# Reading the interface of a minibinder against propionyl-CoA carboxylase

The starting design was a helical minibinder of 88 residues, set against a strand-rich surface of propionyl-CoA carboxylase from a Gemmatimonadota bacterium. All structures, and all judgements of whether binding grew, shrank or held, were computed rather than measured.

Target sequence, possibly a single domain of the enzyme: MRYHVTVGDATFEVEIDAGEVLIDGASIAVGGLEAAGDDVYSLLVDGESHTILAERGGSGGWSLQTRGRVHQAEVLDDRTKLMRDMNSSGSVAKGPAPVRAPMPGLVVKVEVEEGDCVEAGRGLLVVEAMKMENELKAAVAGRVGTIHVVPGQTVEKDEVLMDMLPPE

Starting binder: GPKSFNEFLREFLEKNKGNPDAKEQFILMLIALLLAKFEEVFEDFKKRGKSFSNDKEEFREALRKALGGSEIPDKVLEQMFRYHLRNR

Predicted complex (target, then binder):
């Protein structure tokens, strides 16, 4: 299992399997860890003790404090890291959000296939609601992921119709 | 074979000698990884109807494997467990 661990502006690639922890391709064994009180840990590194206060962050990461400095840390798998990177590169893009039904309706047709690359404004599928056909279009450039609906299927408001992936 | 922890750290710091925070960032990375893996193992145990108090040795072994064979002292496990229950 591969992880991206971010501490402040630094990122580490860590791979873990049954027998090894690999950091940037080098296998290491971690030791010298001790509990130092509530929410505080001590790690012995190269003969020096390092004391860390660890608290769960409000947005799903960790707040790590040592030597009077606070660092934000996250541990992300490859998929979550990719989504996080997409959000960082676009202020409004947020990454490709799934396509959701804006109201209850009937899927009339699906205009794309899984794996298709699309640009903003490309028609994706048509939903009939209130006796009108409504074409749902890509909000940003991306690639079509899993399509969860077929023509003839009824859908509810906010139901996920199609996943979207980053452009290749 | 695996490098010793000190050998890896020495090489890492040499590669990052222009960054005065490199050692601190590495240490914090290890703690973050440990906490994340603890949560992963804890949630798996909960889904299987197991608990730390009744299945302590199995939990220790699962966490040890999830951390590539690293040993976690009992006091650390107990502290992590109390934190997780307190902050659920």
């Amino acid at each position: 299992m591969r992880y991206h661990v971010t501490v402040g502006d630094a990122t580490f690639e860590v791979e873990i399997d049954a027998g090894e922890v690999l950091i940037d391709g080098a296998s290491i064994a971690v030791g010298g860890l001790e509990a130092a009180g509530d929410d505080v840990y001590s790690l012995l590194v190269d003969g020096e003790s390092h004391t860390i206060l660890a608290e769960r962050g409000g947005s799903g990461g960790w707040s790590l404090q040592t030597r009077g400095r606070v660092h934000q840390a996250e541990v992300l798998d490859d998929r979550t890291k990719l989504m996080r990177d997409m959000n960082s590169s676009g202020s409004v893009a947020k990454g490709p959000a799934p396509v959701r039904a804006p109201m209850p309706g009937l899927v009339v047709k699906v205009e794309v296939e899984e794996g298709d690359c699309v640009e903003a404004g490309r028609g994706l599928l048509v939903v009939e609601a209130m006796k009108m056909e409504n074409e749902l279009k890509a909000a940003v450039a991306g690639r079509v992921g899993t399509i969860h609906v077929v023509p003839g299927q009824t859908v509810e408001k906010d139901e996920v119709l199609m996943d979207m992936l980053p452009p290749e | 074979g695996p490098k010793s922890f000190n050998e890896f750290l020495r090489e890492f710091l040499e590669k990052n000698k222009g960054n005065p925070d490199a050692k601190e960032q590495f240490i914090l990375m290890l703690i973050a990884l440990l906490l994340a893996k603890f949560e992963e193992v804890f949630e798996d145990f909960k889904k299987r109807g197991k608990s730390f108090s009744n299945d302590k040795e199995e939990f220790r072994e699962a966490l040890r494997k999830a951390l590539g064979g690293s040993e976690i002292p009992d006091k650390v496990l107990e502290q992590m467990f109390r934190y997780h229950l307190r902050n659920r």

Helix 2 formed the center of the interface, laying L28, M29, I31 and their neighbors across hydrophobic side chains of the target's strands. Helix 1 met target I23, I28 and V45, while helix 4 covered the region around target Y41. Salt bridges to target D39, E48, R56 and R69 bordered this patch.

Each variant made one substitution in the parent, meaning the best design up to that point. Residues belong to the binder unless marked as the target's.

## 1. L30Y

L30, in helix 2, rested against target L43. With tyrosine there, predicted affinity rose, and the variant became the parent. Y30 kept the old contact, reached target V30 and hydrogen-bonded to the backbone of target G31. Tyrosine probably suited the site because its ring preserved nonpolar packing while its hydroxyl found a partner in a loop.

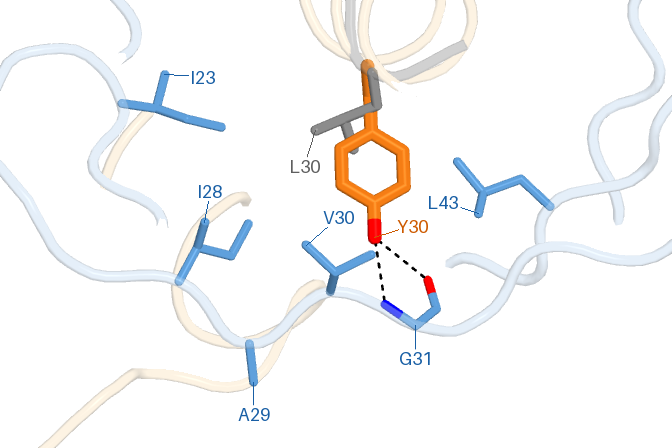
L30Y beside target V30, G31 and L43, with the old side chain gray, the new one orange and target residues blue. These views use one predicted model apiece and draw its polar contacts as dashes; the description keeps to bonds found in a majority of the models.

## 2. M29K

M29 of helix 2 lay among target V5, F12 and I23. The lysine variant was a poorer predicted binder and was dropped. K29 still met target V5 and F12 and added V7, A10 and T11, but lost I23. Touching more residues did not compensate, likely because a charged amine is costly to place in such nonpolar surroundings.

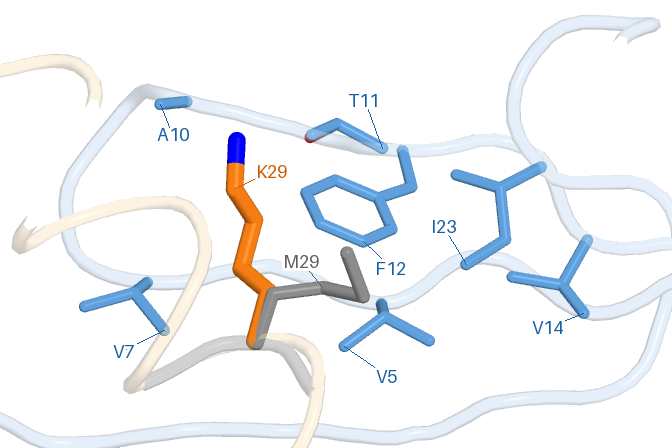
M29K among target V5, V7, A10, T11, F12 and I23.

## 3. Y83K

In helix 4, Y83 contacted target D39, E55 and R56, with a hydrogen bond to the backbone of the last. Lysine left predicted affinity about the same, so the parent stood. K83 stayed against target D39 and bonded to the backbone of target A54 instead. This polar region apparently had no strict need for a ring.

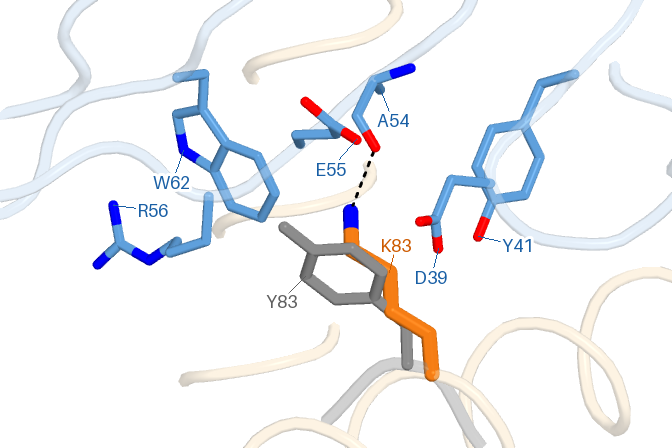
Y83K with target D39, A54, E55 and R56.

## 4. K37N

K37, in helix 2, lay along target Y3 and I16 and hydrogen-bonded to that tyrosine. Asparagine was predicted to weaken binding and was not kept. N37 retained a hydrogen bond to target Y3 but lost the packing against both residues. The long hydrocarbon stem of lysine therefore seemed to matter in its own right.

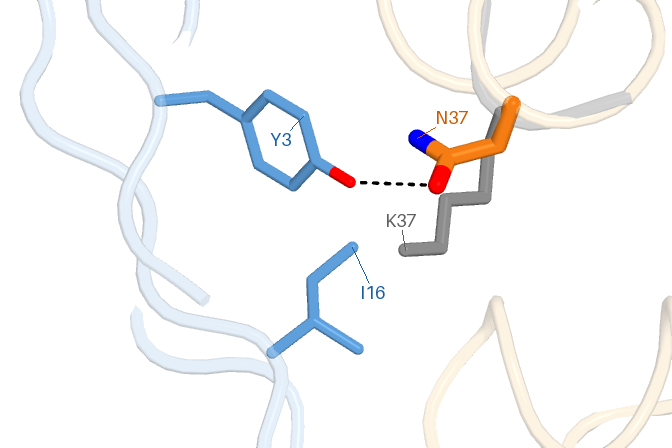
K37N next to target Y3 and I16.

## 5. F8A

F8 of helix 1 spanned target I23, A26, S27 and I28. Cutting it back to alanine made little difference to predicted binding, and the parent was retained. A8 reached only target I28, while elsewhere D21 gained a salt bridge with target R69. Either the ring contributed less than its contacts suggested, or shifts in the pose offset its loss.

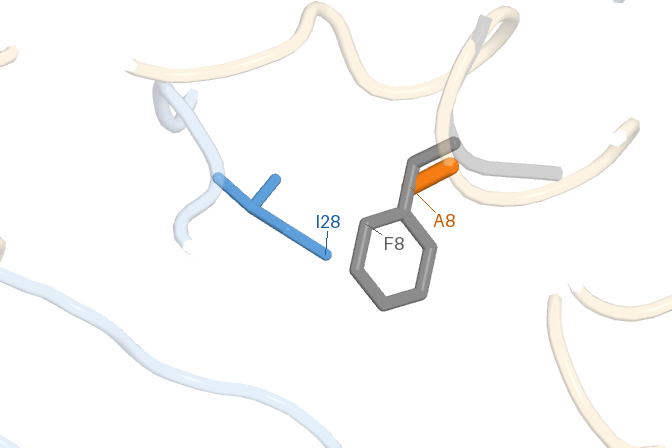
F8A near target I28, with the old binder laid onto the new pose.

## 6. E39S

E39, in helix 2, leaned on target R56 and formed a salt bridge with it. With serine, the modelled interface was about as good as before, and the parent stayed. S39 only grazed target R56 and W62, and E40 lost its hydrogen bond to target Y3. Salt bridges often yield little net energy because water competes for both charges, which may have applied here.

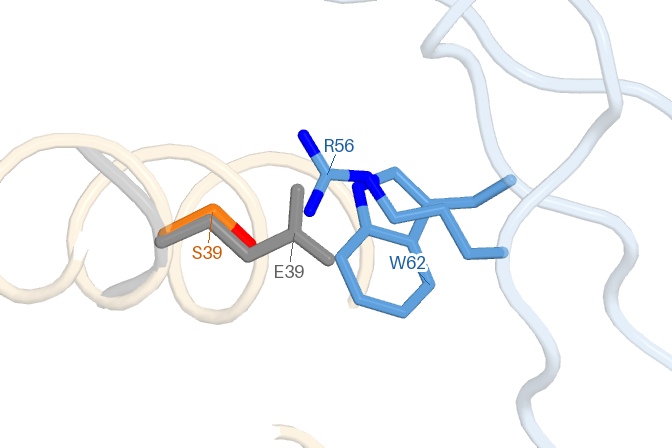
E39S near target R56 and W62, with the old binder laid onto the new pose.

## 7. L67E

L67 of helix 3 made only glancing contact with target I16, V21 and V30. Predicted affinity fell with glutamate, so leucine remained. E67 just brushed target V21, and the binder's N-terminal contacts shifted, with P2 losing target S27, I28 and A29. A carboxylate may have been unwelcome beside nonpolar residues, or leucine may have supported the binder's own fold; the sparse contacts did not settle which.

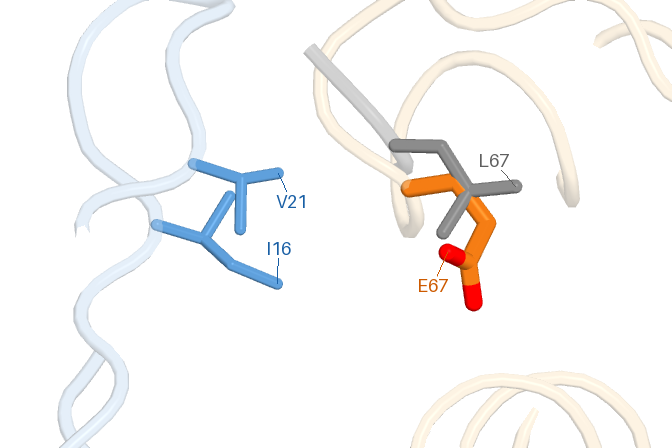
L67E with target I16 and V21.

## 8. L33W

In the parent, L33 of helix 2 contacted just target V14. Tryptophan made a better predicted binder and was carried forward alongside Y30. W33 spread across target Y3, V5, V14, I16, V21 and V30. The broad indole probably filled hydrophobic space that leucine had left open, outweighing the loss of a salt bridge between K23 and target E48.

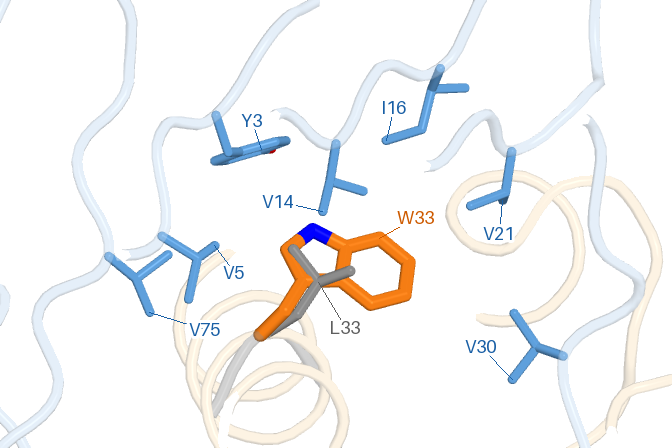
L33W among target Y3, V5, V14, I16, V21 and V30.

## 9. A36W

One helical turn further along, A36 touched target V75. Tryptophan here was expected neither to help nor to hurt, and it was not adopted. W36 kept target V75 and added Y3, but W33 lost contact with target V30. The position had room for bulk, although the gain and the loss may have cancelled.

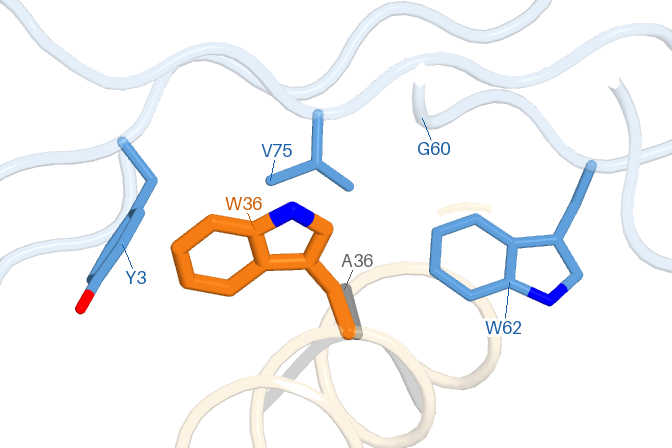
A36W with target Y3, W62 and V75.

## 10. G68A

G68, in the loop after helix 3, sat at the very edge of contact with target G19 and V21. Predicted affinity held roughly level with alanine, leaving the parent in place. A68 settled against target G19 and E20. A single methyl group at the periphery presumably buried too little surface to matter.

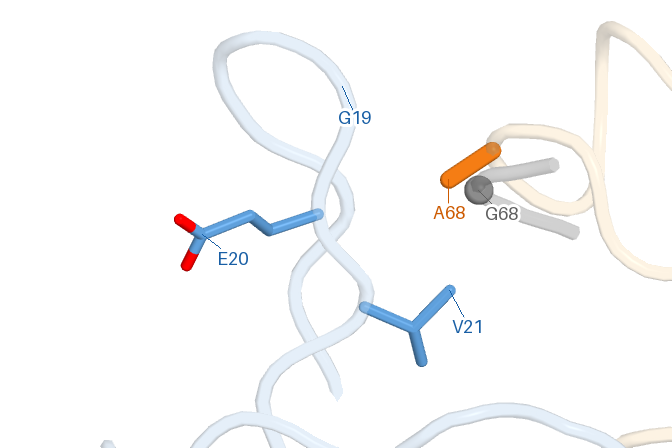
G68A beside target G19, E20 and V21.

## 11. A32F

A32, midway along helix 2, faced target W62, L64, A73 and V75 while scarcely reaching them. The modelled interface deteriorated sharply with phenylalanine, and the variant was discarded. F32 contacted all of these plus target V5 and E74, but W33 lost target Y3, and helix 1 lost contacts with target G31 and D46. The gap was probably too shallow for a ring, forcing the binder to sit differently.

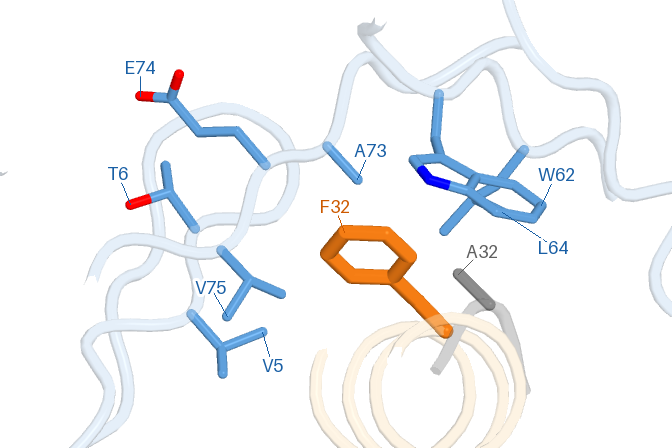
A32F facing target V5, W62, L64, A73, E74 and V75.

## 12. I27L

I27 of helix 2 sat against target L43, H50 and I52. Its isomer leucine was predicted to strengthen binding, and this variant became the parent. L27 kept target L43 and H50 and traded I52 for V45, while nearby K23 gained packing and a hydrogen bond with target H50. Moving the branch point away from the backbone may have improved the fit, and leucine also favors helices more than isoleucine does.

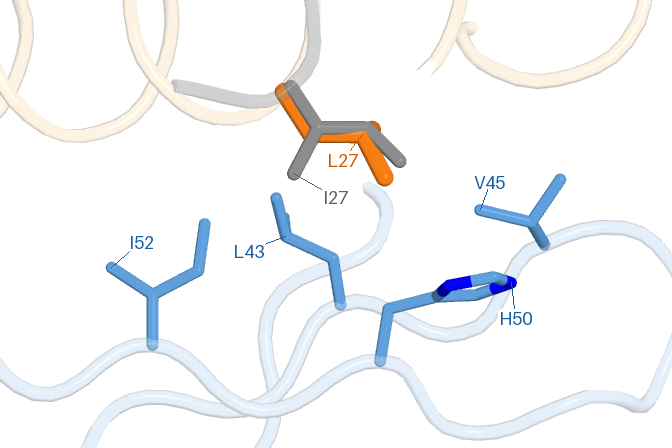
I27L among target L43, V45, H50 and I52.

## 13. F8Y

F8 still covered target I23, A26, S27 and I28 from helix 1. The tyrosine variant was a comparable predicted binder, so phenylalanine stayed. Y8 preserved those contacts and added a hydrogen bond to the backbone of target I23, which perhaps only replaced one to water. Together with the alanine variant, this suggested a tolerant position.

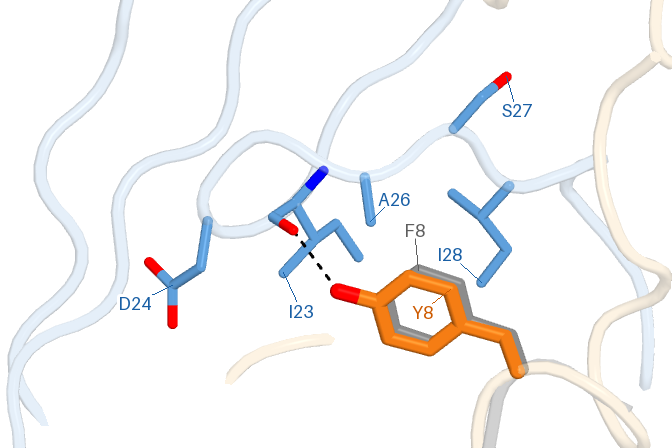
F8Y beside target I23, A26, S27 and I28.

## 14. L35V

L35, in helix 2, met the aromatic rings of target Y41 and W62. Valine brought no clear change in predicted affinity and was not taken forward. V35 reached both rings, and neighboring I31 gained contact with target Y41. The smaller hydrophobic side chain seemed sufficient for this patch.

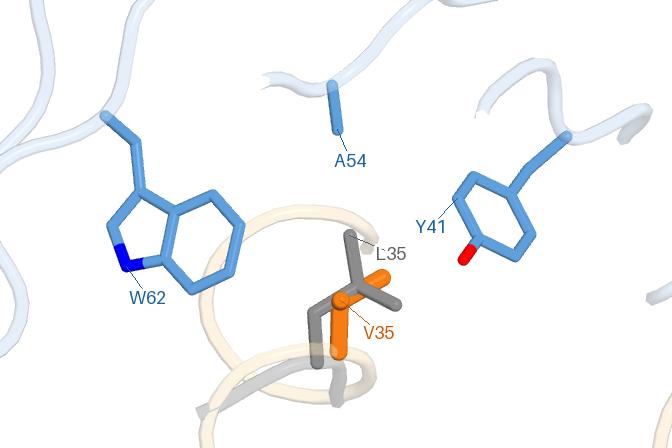
L35V with target Y41 and W62.

## 15. L67I

In this parent, L67 of helix 3 rested on target V30. Isoleucine left the modelled interface essentially as good, and the parent was kept. I67 held the same contact, and L34 also came against target V30. Set beside the glutamate result, this suggested that nonpolar character mattered more here than exact shape.

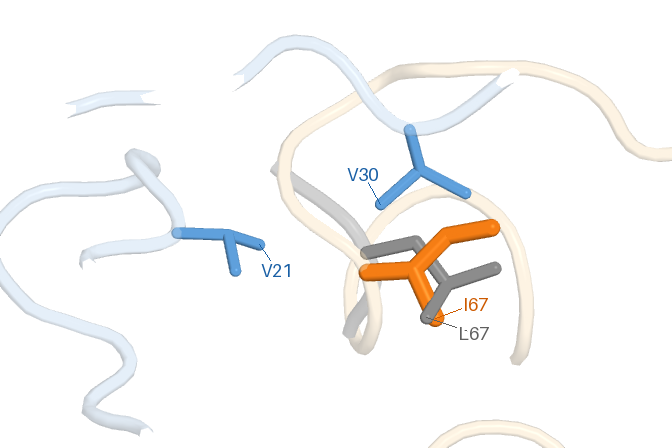
L67I near target V21 and V30.

## The resulting design

The best design overall was variant 12, which carried L30Y, L33W and I27L, all in helix 2. It was a far better predicted binder than the starting design, and its interface was modelled with confidence.

Final binder: GPKSFNEFLREFLEKNKGNPDAKEQFLLMYIAWLLAKFEEVFEDFKKRGKSFSNDKEEFREALRKALGGSEIPDKVLEQMFRYHLRNR

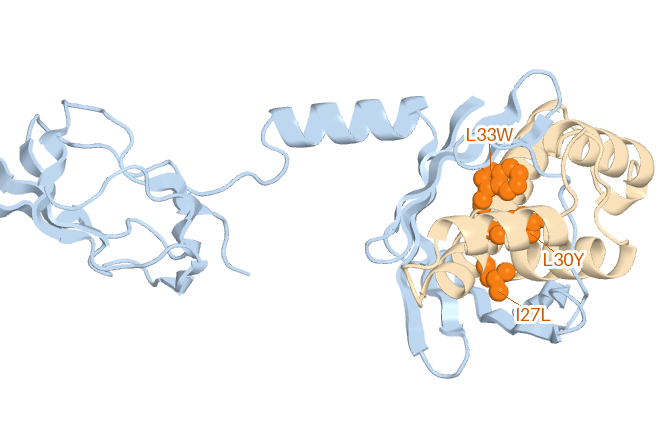
The final complex, with the target pale blue, the binder pale orange and the side chains changed by I27L, L30Y and L33W as orange spheres.

## What this target wants from a binder

The predictions favored a largely hydrophobic helix 2 fitted closely to the target's strands. They preferred leucine at 27 against target L43, V45 and H50, tyrosine at 30 reaching the backbone of target G31, and tryptophan at 33 over the patch around target V5 and V14. They also favored keeping position 32 small, 29 and 67 nonpolar, and 37 long enough to lie beside target Y3. F5, L28, I31 and Q79 made broad contacts too, but were never varied.

The substitutions to avoid, by these predictions, were lysine at 29, glutamate at 67, asparagine at 37 and above all a bulky ring at 32. Positions 8, 35, 36, 39, 68 and 83 tolerated what was tried without a clear gain. Extra contacts alone were a poor guide: predicted binding improved where a side chain appeared to match both the space and the polarity of its site.